Q: The target is 6-phosphogluconolactonase from Protostomia: MSQPTLKIVEKVLGSKDELAKELAQLIERAAAEAIKDRGLFTIGLSGGSLIKFVCNEVPSITTDWSSWRLLLCDERMVPLTSPDSTLAAYIDGLVSATPLTQQQFLAVDTDKTAAEAATLYEQKIRELCGDSSASLPVLDLLLLGVGPDGHTASLFPGHPLLGEKTAWVAAITDSPKPPPSRVTLTLPVINSARCCVLALSGAEKADMIKRLRRERDSPVCADHLPASMVRPYNGELVWLLDAAAAAV

The starting nanobody, numbered sequentially, is: QVQLVESGGGLVQAGGSLRLSCAASGLDFDFYNMGWFRQAPGKEREFVAAILWRGRTHYADSVKGRFTISRDNSKNTQYLQMNSLKPEDTAVYYCAATDDDDYYDESDYAYWGQGTQVTVSS

Predicted complex (target, then binder):
Amino acid sequence: MSQPTLKIVEKVLGSKDELAKELAQLIERAAAEAIKDRGLFTIGLSGGSLIKFVCNEVPSITTDWSSWRLLLCDERMVPLTSPDSTLAAYIDGLVSATPLTQQQFLAVDTDKTAAEAATLYEQKIRELCGDSSASLPVLDLLLLGVGPDGHTASLFPGHPLLGEKTAWVAAITDSPKPPPSRVTLTLPVINSARCCVLALSGAEKADMIKRLRRERDSPVCADHLPASMVRPYNGELVWLLDAAAAAV
Amino acid sequence: QVQLVESGGGLVQAGGSLRLSCAASGLDFDFYNMGWFRQAPGKEREFVAAILWRGRTHYADSVKGRFTISRDNSKNTQYLQMNSLKPEDTAVYYCAATDDDDYYDESDYAYWGQGTQVTVSS
């Protein structure tokens, strides 16, 4: 039948504000398609600048909010009162501004050990996806950032977790960035999504983007940055850049 | 061009107070997490405090309860109020900015100020 093919779309927007508006329109379209076709919209969220892009523009879209199921692509093992909590930031900025409820999030149980939390989070994702015969979930949309070292989610350059092939969720207790304990979606899960968005903004990302473009154009190898390993098997990859980041 | 400019450093007696300011230009201040680091002579630069874009704060244990970080987005400025100063607080204090949600380590920050000297005499 068909072979997996990667569809890559790169969009360069004039500013961070224009990037955020384009992201919100992409989310609105992905949600409408998922709800029409499957009755639910599953979206994975990340920290960093994506929190502001999402919280500033997504509240103004038109969608059936009750059909949304939200998860985090990664999370720090910290309480909601910590400034390090990604969930807390989305409760403060997205839930407060929309009909969404906190119960629509598949939360990481941060009061457990990282290993226990990873097991429980994977179980929540399995229950959401409903297909016990599937070896990997198919999430509708994942929003991913890229750190200054090229990491995405909590998948860091050179870390053994980049070689994970079967687990959906993994615990990390040796993150090179504090806090050291985190839970992350694995590359197999990220690459099983229908659409992944990588968002990069600011002039400080320009050299990183040059490297990511070179790596995108070649087969994945062990010394590639984790962000360039995001290559949906049967889906779409969208790079959203502002003009400052895209300066080539 | 991004610039971060610290001010408010100086000489103060132990137990005294100083307020540092950092004025930012050339970046969209509201999108950035802001931090303060310090470096004593012969020591590594160390984290002091951060204020995230939504106002959440974090402090190094050595300054918690004595220092307060704040920001005024209308002035593109962050502040560090330093109370109950001790001789071991003597250092060059640096303003830094990142849009990353990792903010504890100097490698997490893309932009840096030139630093302002704080000297605490006994």
């Amino acid at each position: 039948m068909s072979q997996p093919t990667l569809k890559i779309v790169e969009k360069v927007l004039g500013s961070k504000d224009e990037l955020a508006k384009e992201l919100a329109q992409l989310i609105e379209r992905a949600a409408a398609e998922a709800i029409k076709d499957r009755g639910l919209f599953t979206i994975g969220l990340s920290g960093g600048s994506l929190i502001k892009f999402v919280c500033n523009e997504v509240p103004s879209i038109t969608t059936d909010w009750s059909s949304w199921r939200l998860l985090l692509c990664d999370e720090r093992m910290v309480p909601l009162t910590s400034p390090d909590s990604t969930l807390a930031a989305y409760i403060d900025g997205l839930v407060s501004a929309t009909p969404l409820t906190q119960q629509q999030f598949l939360a990481v149980d941060t009061d457990k050990t990282a290993a226990e939390a990873a097991t429980l989070y994977e179980q929540k994702i399995r229950e959401l996806c409903g297909d016990s015969s599937a070896s990997l979930p198919v999430l509708d949309l994942l929003l991913l950032g890229v750190g200054p070292d090229g990491h995405t989610a909590s998948l860091f350059p050179g870390h053994p977790l980049l070689g994970e092939k079967t687990a959906w969720v993994a615990a990390i207790t040796d993150s090179p960035k504090p806090p050291p304990s985190r839970v992350t979606l694995t590359l197999p899960v990220i690459n099983s999504a229908r659409c992944c968005v990588l968002a990069l903004s600011g002039a400080e990302k320009a050299d990183m983007i040059k490297r990511l473009r070179r790596e995108r154009d070649s087969p994945v190898c062990a010394d590639h940055l984790p962000a360039s390993m995001v290559r949906p098997y049967n889906g779409e990859l969208v790079w959203l850049l502002d003009a400052a980041a895209a300066a080539v | 061009q991004v610039q971060l400019v610290e001010s408010g450093g100086g000489l103060v007696q132990a137990g005294g107070s100083l307020r540092l300011s950092c004025a930012a230009s050339g970046l969209d201040f509201d999108f950035y997490n802001m931090g303060w680091f310090r470096q004593a002579p012969g020591k590594e630069r160390e984290f002091v405090a951060a204020i995230l874009w939504r106002g959440r704060t974090h402090y190094a244990d050595s300054v918690k309860g004595r220092f307060t970080i704040s920001r005024d987005n209308s002035k593109n400025t962050q502040y560090l109020q330093m109370n109950s100063l001790k001789p071991e607080d003597t250092a060059v204090y640096y303003c830094a900015a990142t849009d990353d949600d990792d903010y504890y380590d100097e490698s997490d920050y893309a932009y840096w100020g030139q630093g302002t000297q704080v000297t605490v005499s006994s």

A: Every structure and effect here comes from comparing computed predictions, not from measurement.

Q: Binder W53 rests on target I51 and K52, binder D102 forms salt bridges with target R76 and R182, and binder Y103 hydrogen-bonds to target D84. Do W53P, D102Y and Y103F together raise, lower or preserve predicted binding?

A: They lower it. P53 has no lasting contact, Y102 trades the salt bridges for a hydrogen bond to target H151, and F103 only grazes D84. Losing polar partners may be the cost, but no mutation is isolated.

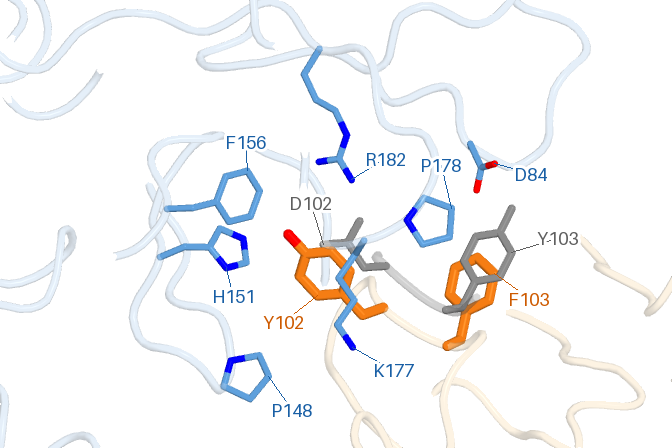
D102Y and Y103F near target D84, H151 and R182, with old side chains gray, new ones orange and target residues blue. In every panel, a dashed line is a polar contact in that particular model; the discussion ignores those that don't recur across predictions.

Q: Binder D101 lies against target G47 and G48 and forms a salt bridge with target R76. Would D101A make a poorer binder?

A: Yes, a poorer one is predicted. Alanine keeps only a backbone hydrogen bond to R76, so the lost charge pairing and glycine contacts probably matter in this setting.

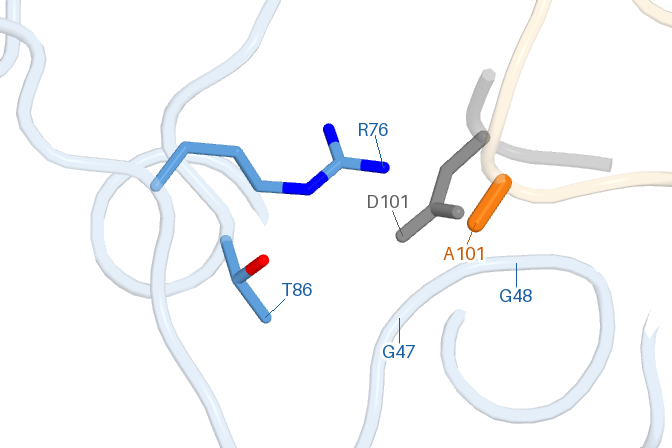
D101A beside target G47, G48 and R76.

Q: Binder Y111 packs against and hydrogen-bonds to target E204. Does Y111N make a better binder?

A: No, a far worse one is predicted, with no reliable placement on the target. Asparagine may be too small and polar to replace the ring's packing.

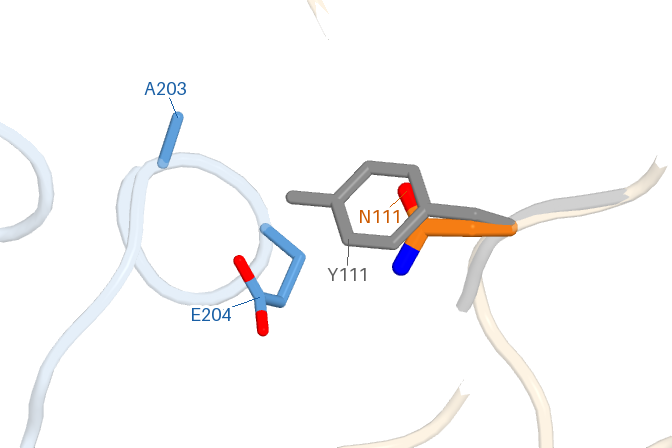
Y111N, laid onto the earlier pose, beside target A203 and E204.

Q: Binder D100 just brushes target G147 and P148. Does D100L raise, lower or preserve predicted binding?

A: It lowers it sharply, leaving no trustworthy pose. Such light contacts don't explain that, though a bulky hydrophobic side chain may not suit this spot in CDR3.

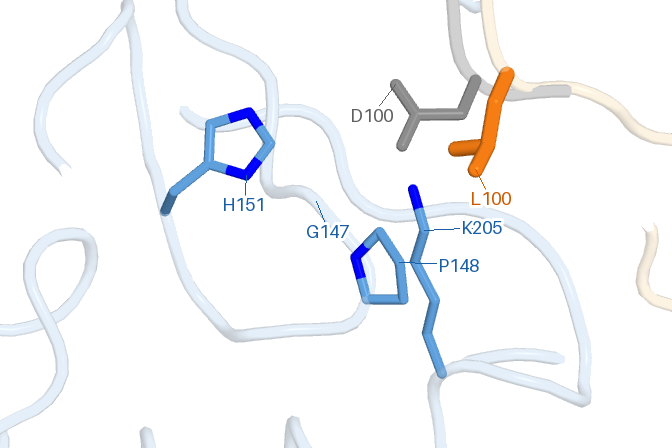
D100L near target G147 and P148.

Q: Binder Y32 touches target K16 and hydrogen-bonds to target E204. Binder D99 bonds backbone to backbone with target S49, and binder Y103 bonds to target D84. Would Y32F, D99G and Y103F make a poorer binder?

A: Yes, much poorer in the prediction, with no dependable pose. Two hydrogen-bonding hydroxyls disappear and glycine may loosen the loop, but their shares can't be separated.

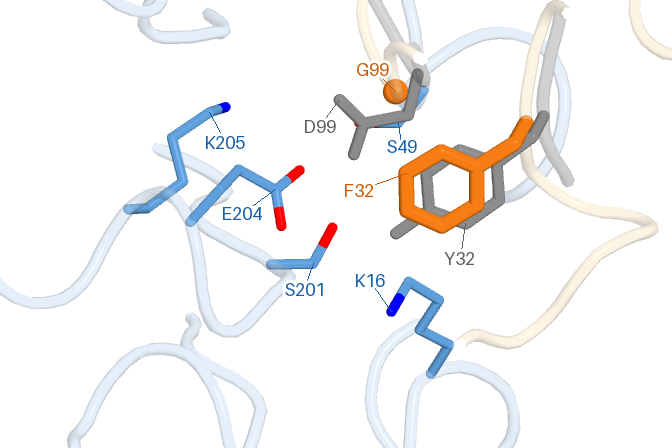
D99G and Y32F near target K16, S49 and E204.

Q: Binder Y103 bonds to target D84, binder S107 skims target P148 and K177, and binder D108 pairs with K177. Do Y103D, S107Q and D108E make a better binder?

A: No, predicted binding is far worse and the pose uncertain. Aspartate at 103 could repel D84, although the other mutations may contribute.

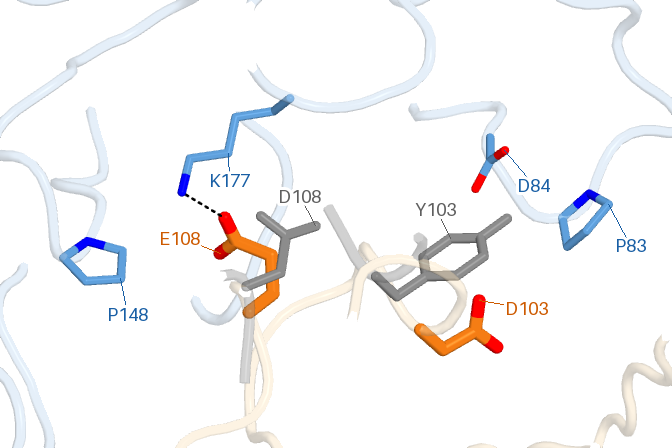
D108E and Y103D near target D84 and K177.

Q: Does W53V alone, replacing the binder's ring against target I51 and K52, raise, lower or preserve predicted binding?

A: It raises it, and this variant becomes the running best. Valine makes no consistent contact, but binder R54 now reaches I51, and binder D28 and D100 engage target K16 and P148. Removing bulk may let the loops settle closer.

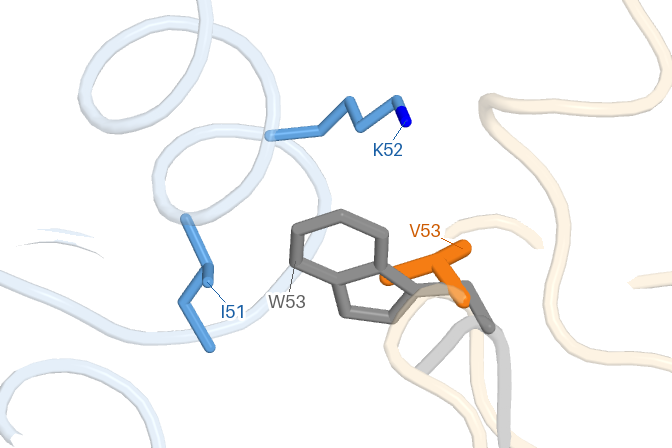
W53V beside target I51 and K52.

Q: Binder R56 hydrogen-bonds to the backbone of target L80 and S82 and rests on target P83. Would R56H make the running best poorer?

A: Yes, the prediction is poorer. Histidine keeps P83 but loses the backbone bonds, probably because it is shorter. Binder R54 and H58 also lose packing.

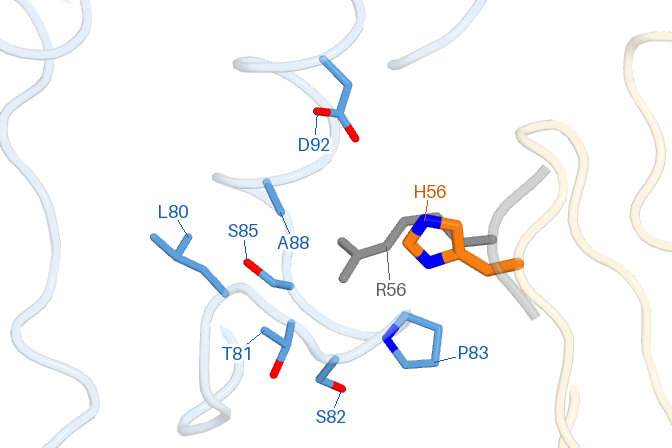
R56H near target L80, S82 and P83.

Q: Binder R54 lies on target I51 and A89 and forms a salt bridge with target D92. Does R54M make a better binder?

A: Yes, it is predicted to, and it joins W53V in the running best. Methionine packs against all three residues, while binder V53 reaches target K52. A flexible nonpolar chain seems to suit this partly hydrophobic patch, even without the salt bridge.

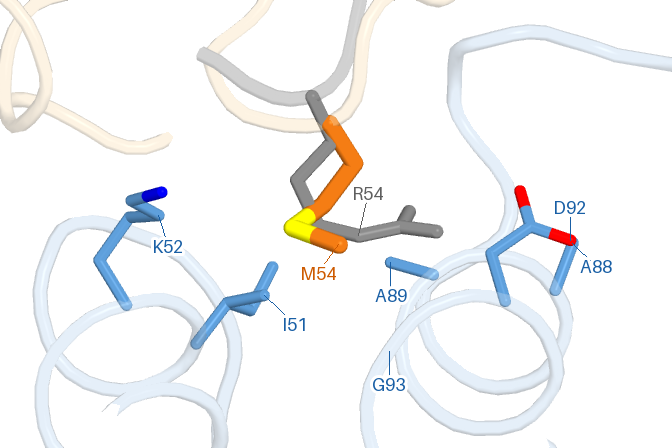
R54M against target I51, A89 and D92.

Q: Binder D101 still touches target G47 and G48 and pairs with target R76. Does D101I raise, lower or preserve predicted binding?

A: It lowers it. Isoleucine touches all three and keeps the backbone bond to R76, but nonpolar bulk apparently doesn't make up for the salt bridge.

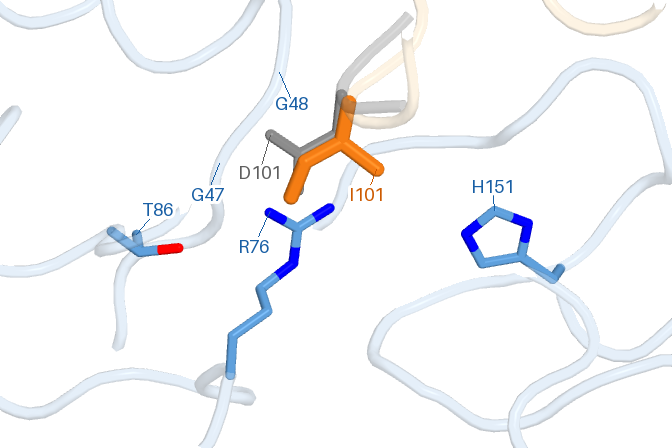
D101I beside target G47, G48 and R76.

Q: Binder D30 grazes target K52 and N56, binder D99 bonds to target S49 and K205, and binder D102 pairs with target R76 and R182. Would D30S, D99E and D102N make a poorer binder?

A: No, about as good as before in the prediction, so the running best stays. S30 remains peripheral, E99 switches to a salt bridge with target K16 and a hydrogen bond to target S201, and N102 gives up both arginines, resting on target P178. Gains and losses may cancel.

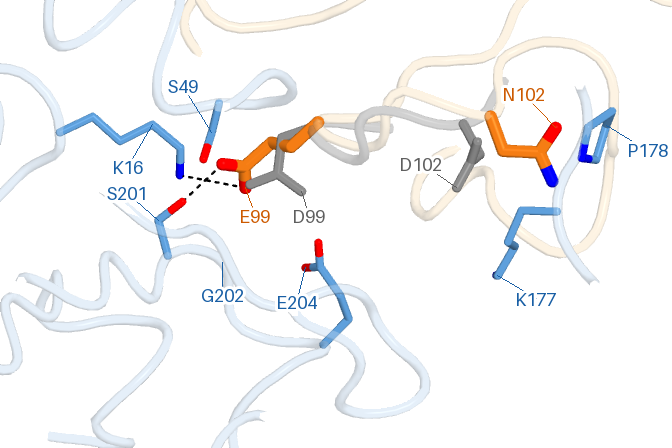
D99E and D102N near target K16, P178 and S201.

Q: Binder F31 nestles against target K16, K52 and F53. Does F31E make a better binder?

A: No, a far worse one is predicted. Glutamate keeps only K16 and brings negative charge near target D17. The ring probably supplies important nonpolar packing against F53 and the lysine stems.

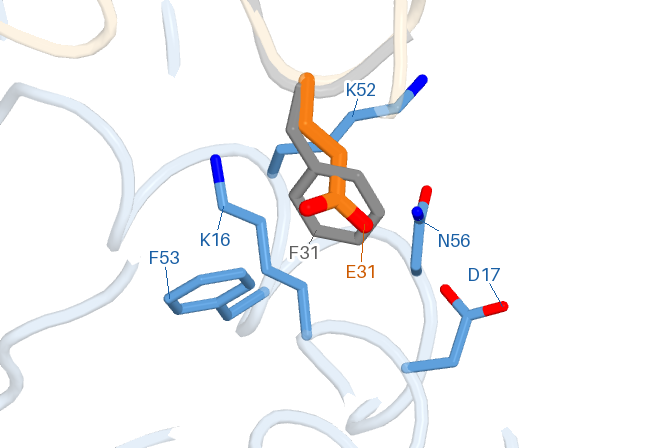
F31E among target K16, D17, K52 and F53.

Q: Binder H58 rests on target P83, binder D100 on target P148, and binder D101 contacts target G47, G48 and R76. Do H58A, D100S and D101A raise, lower or preserve predicted binding?

A: They raise it, and all three enter the running best. A58 still touches P83, S100 only brushes G48 and P148, and A101 keeps G47 and the R76 backbone bond. Binder D28 gains a salt bridge with target K16, and binder Y32 packs against target E204. Smaller side chains may ease the fit, but D101A alone was unfavorable earlier, so context seems to matter.

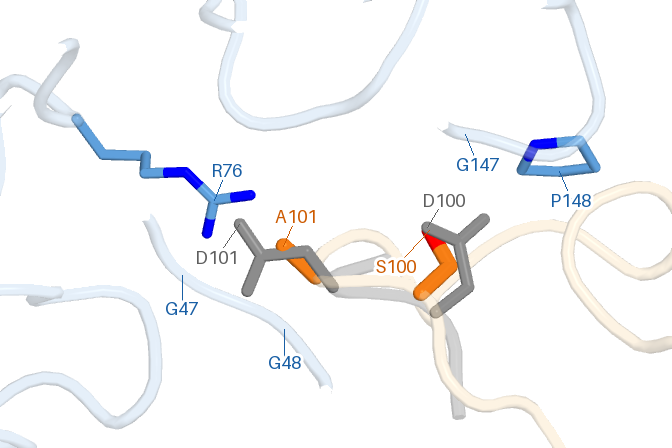
D101A and D100S near target G47, R76 and P148.

Q: Binder R56 now contacts target P83, A88 and D92 as well as the L80 and S82 backbone. Would R56H make this design poorer?

A: No, it is predicted to be about as good, and arginine stays. Histidine again loses the backbone bonds, but here it packs against P83 and A88 and hydrogen-bonds to D92, which may compensate.

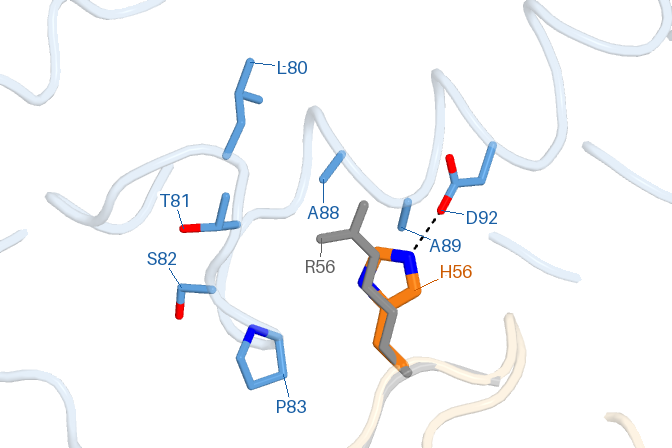
R56H near target P83, A88 and D92.

Q: Binder A101 touches target G47 and makes a backbone bond to target R76. Does the reversal A101D make a better binder?

A: No, it's no different in the prediction, and alanine stays. Aspartate hydrogen-bonds to target G48 without recovering the R76 salt bridge, perhaps explaining the lack of gain. The earlier improvement thus probably owes more to H58A, D100S or both.

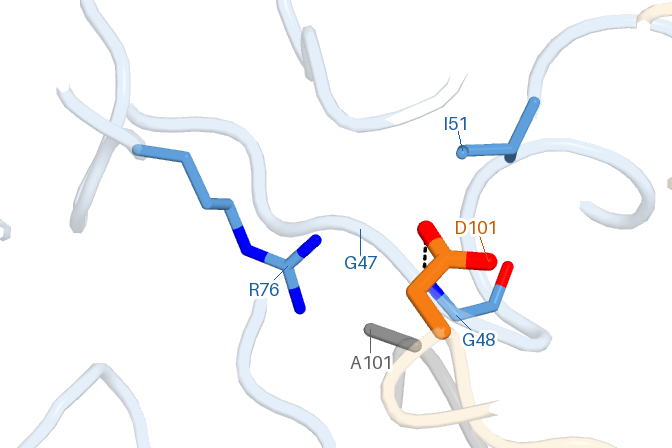
A101D beside target G47, G48 and R76.

Q: Binder D105 skims target P176, K177 and P178. Does D105Y raise, lower or preserve predicted binding?

A: It preserves it, and the running best is unchanged. Tyrosine settles on P178, but this contact at the rim seems to add little.

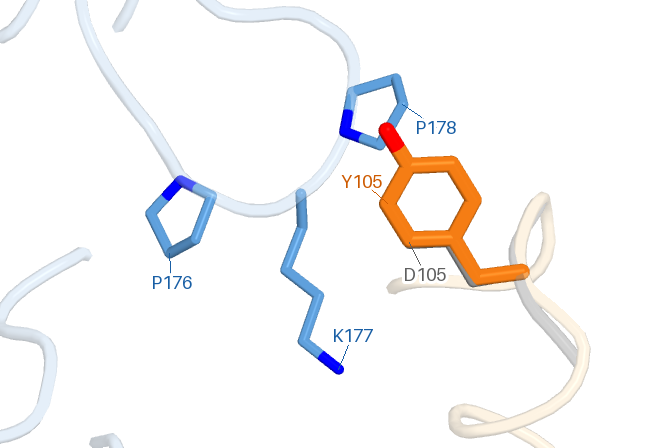
D105Y near target P176, K177 and P178.

Q: Binder Y111 packs against target E204 and hydrogen-bonds to its side chain and backbone. Would Y111L make a poorer binder?

A: No, about as good by prediction, and tyrosine stays. Leucine keeps the packing without the hydrogen bonds. Given asparagine's result on the starting design, nonpolar bulk probably matters more than the hydroxyl.

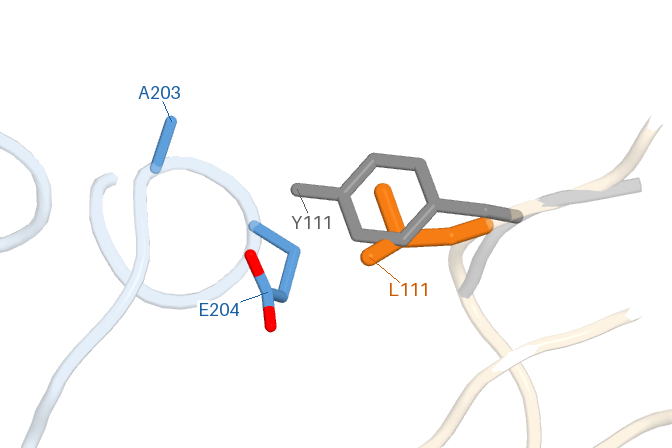
Y111L beside target A203 and E204.

Q: Which design is best overall?

A: The one carrying W53V, R54M, H58A, D100S and D101A, predicted to bind far better than the start, with a confidently modelled interface: QVQLVESGGGLVQAGGSLRLSCAASGLDFDFYNMGWFRQAPGKEREFVAAILVMGRTAYADSVKGRFTISRDNSKNTQYLQMNSLKPEDTAVYYCAATDSADYYDESDYAYWGQGTQVTVSS

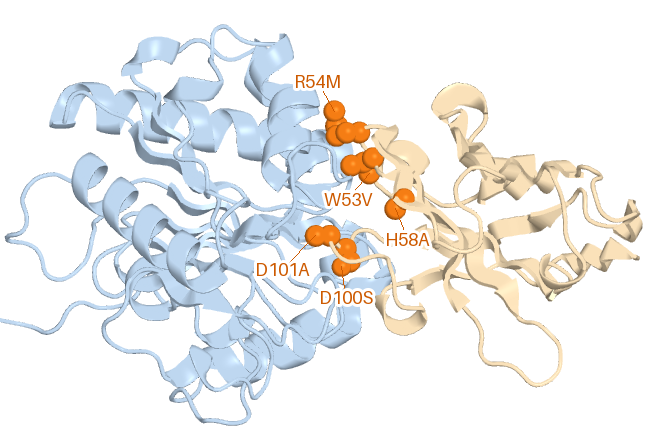
The final complex, target pale blue and binder pale orange, with side chains that differ from the start as orange spheres.

Q: What does this target want from a binder?

A: The predictions favor nonpolar packing: phenylalanine at binder 31 against target K16, K52 and F53, methionine at 54 against target I51, and tyrosine or leucine at 111 against target E204. They prefer valine to tryptophan at 53, and arginine at 56 is the safer choice across backgrounds. Small residues at 58 and 100 are favored together, after which 101 accepts alanine or aspartate.

The best design also keeps binder Y32 bonded to target E204, binder Y103 and Y104 bonded to target D84, and binder D99, D102 and D108 paired with target K205, R76/R182 and K177, respectively, though none was changed alone.

The predictions argue against glutamate at binder 31, leucine at 100, isoleucine at 101 and asparagine at 111 and, less certainly, against losing tyrosine at 103.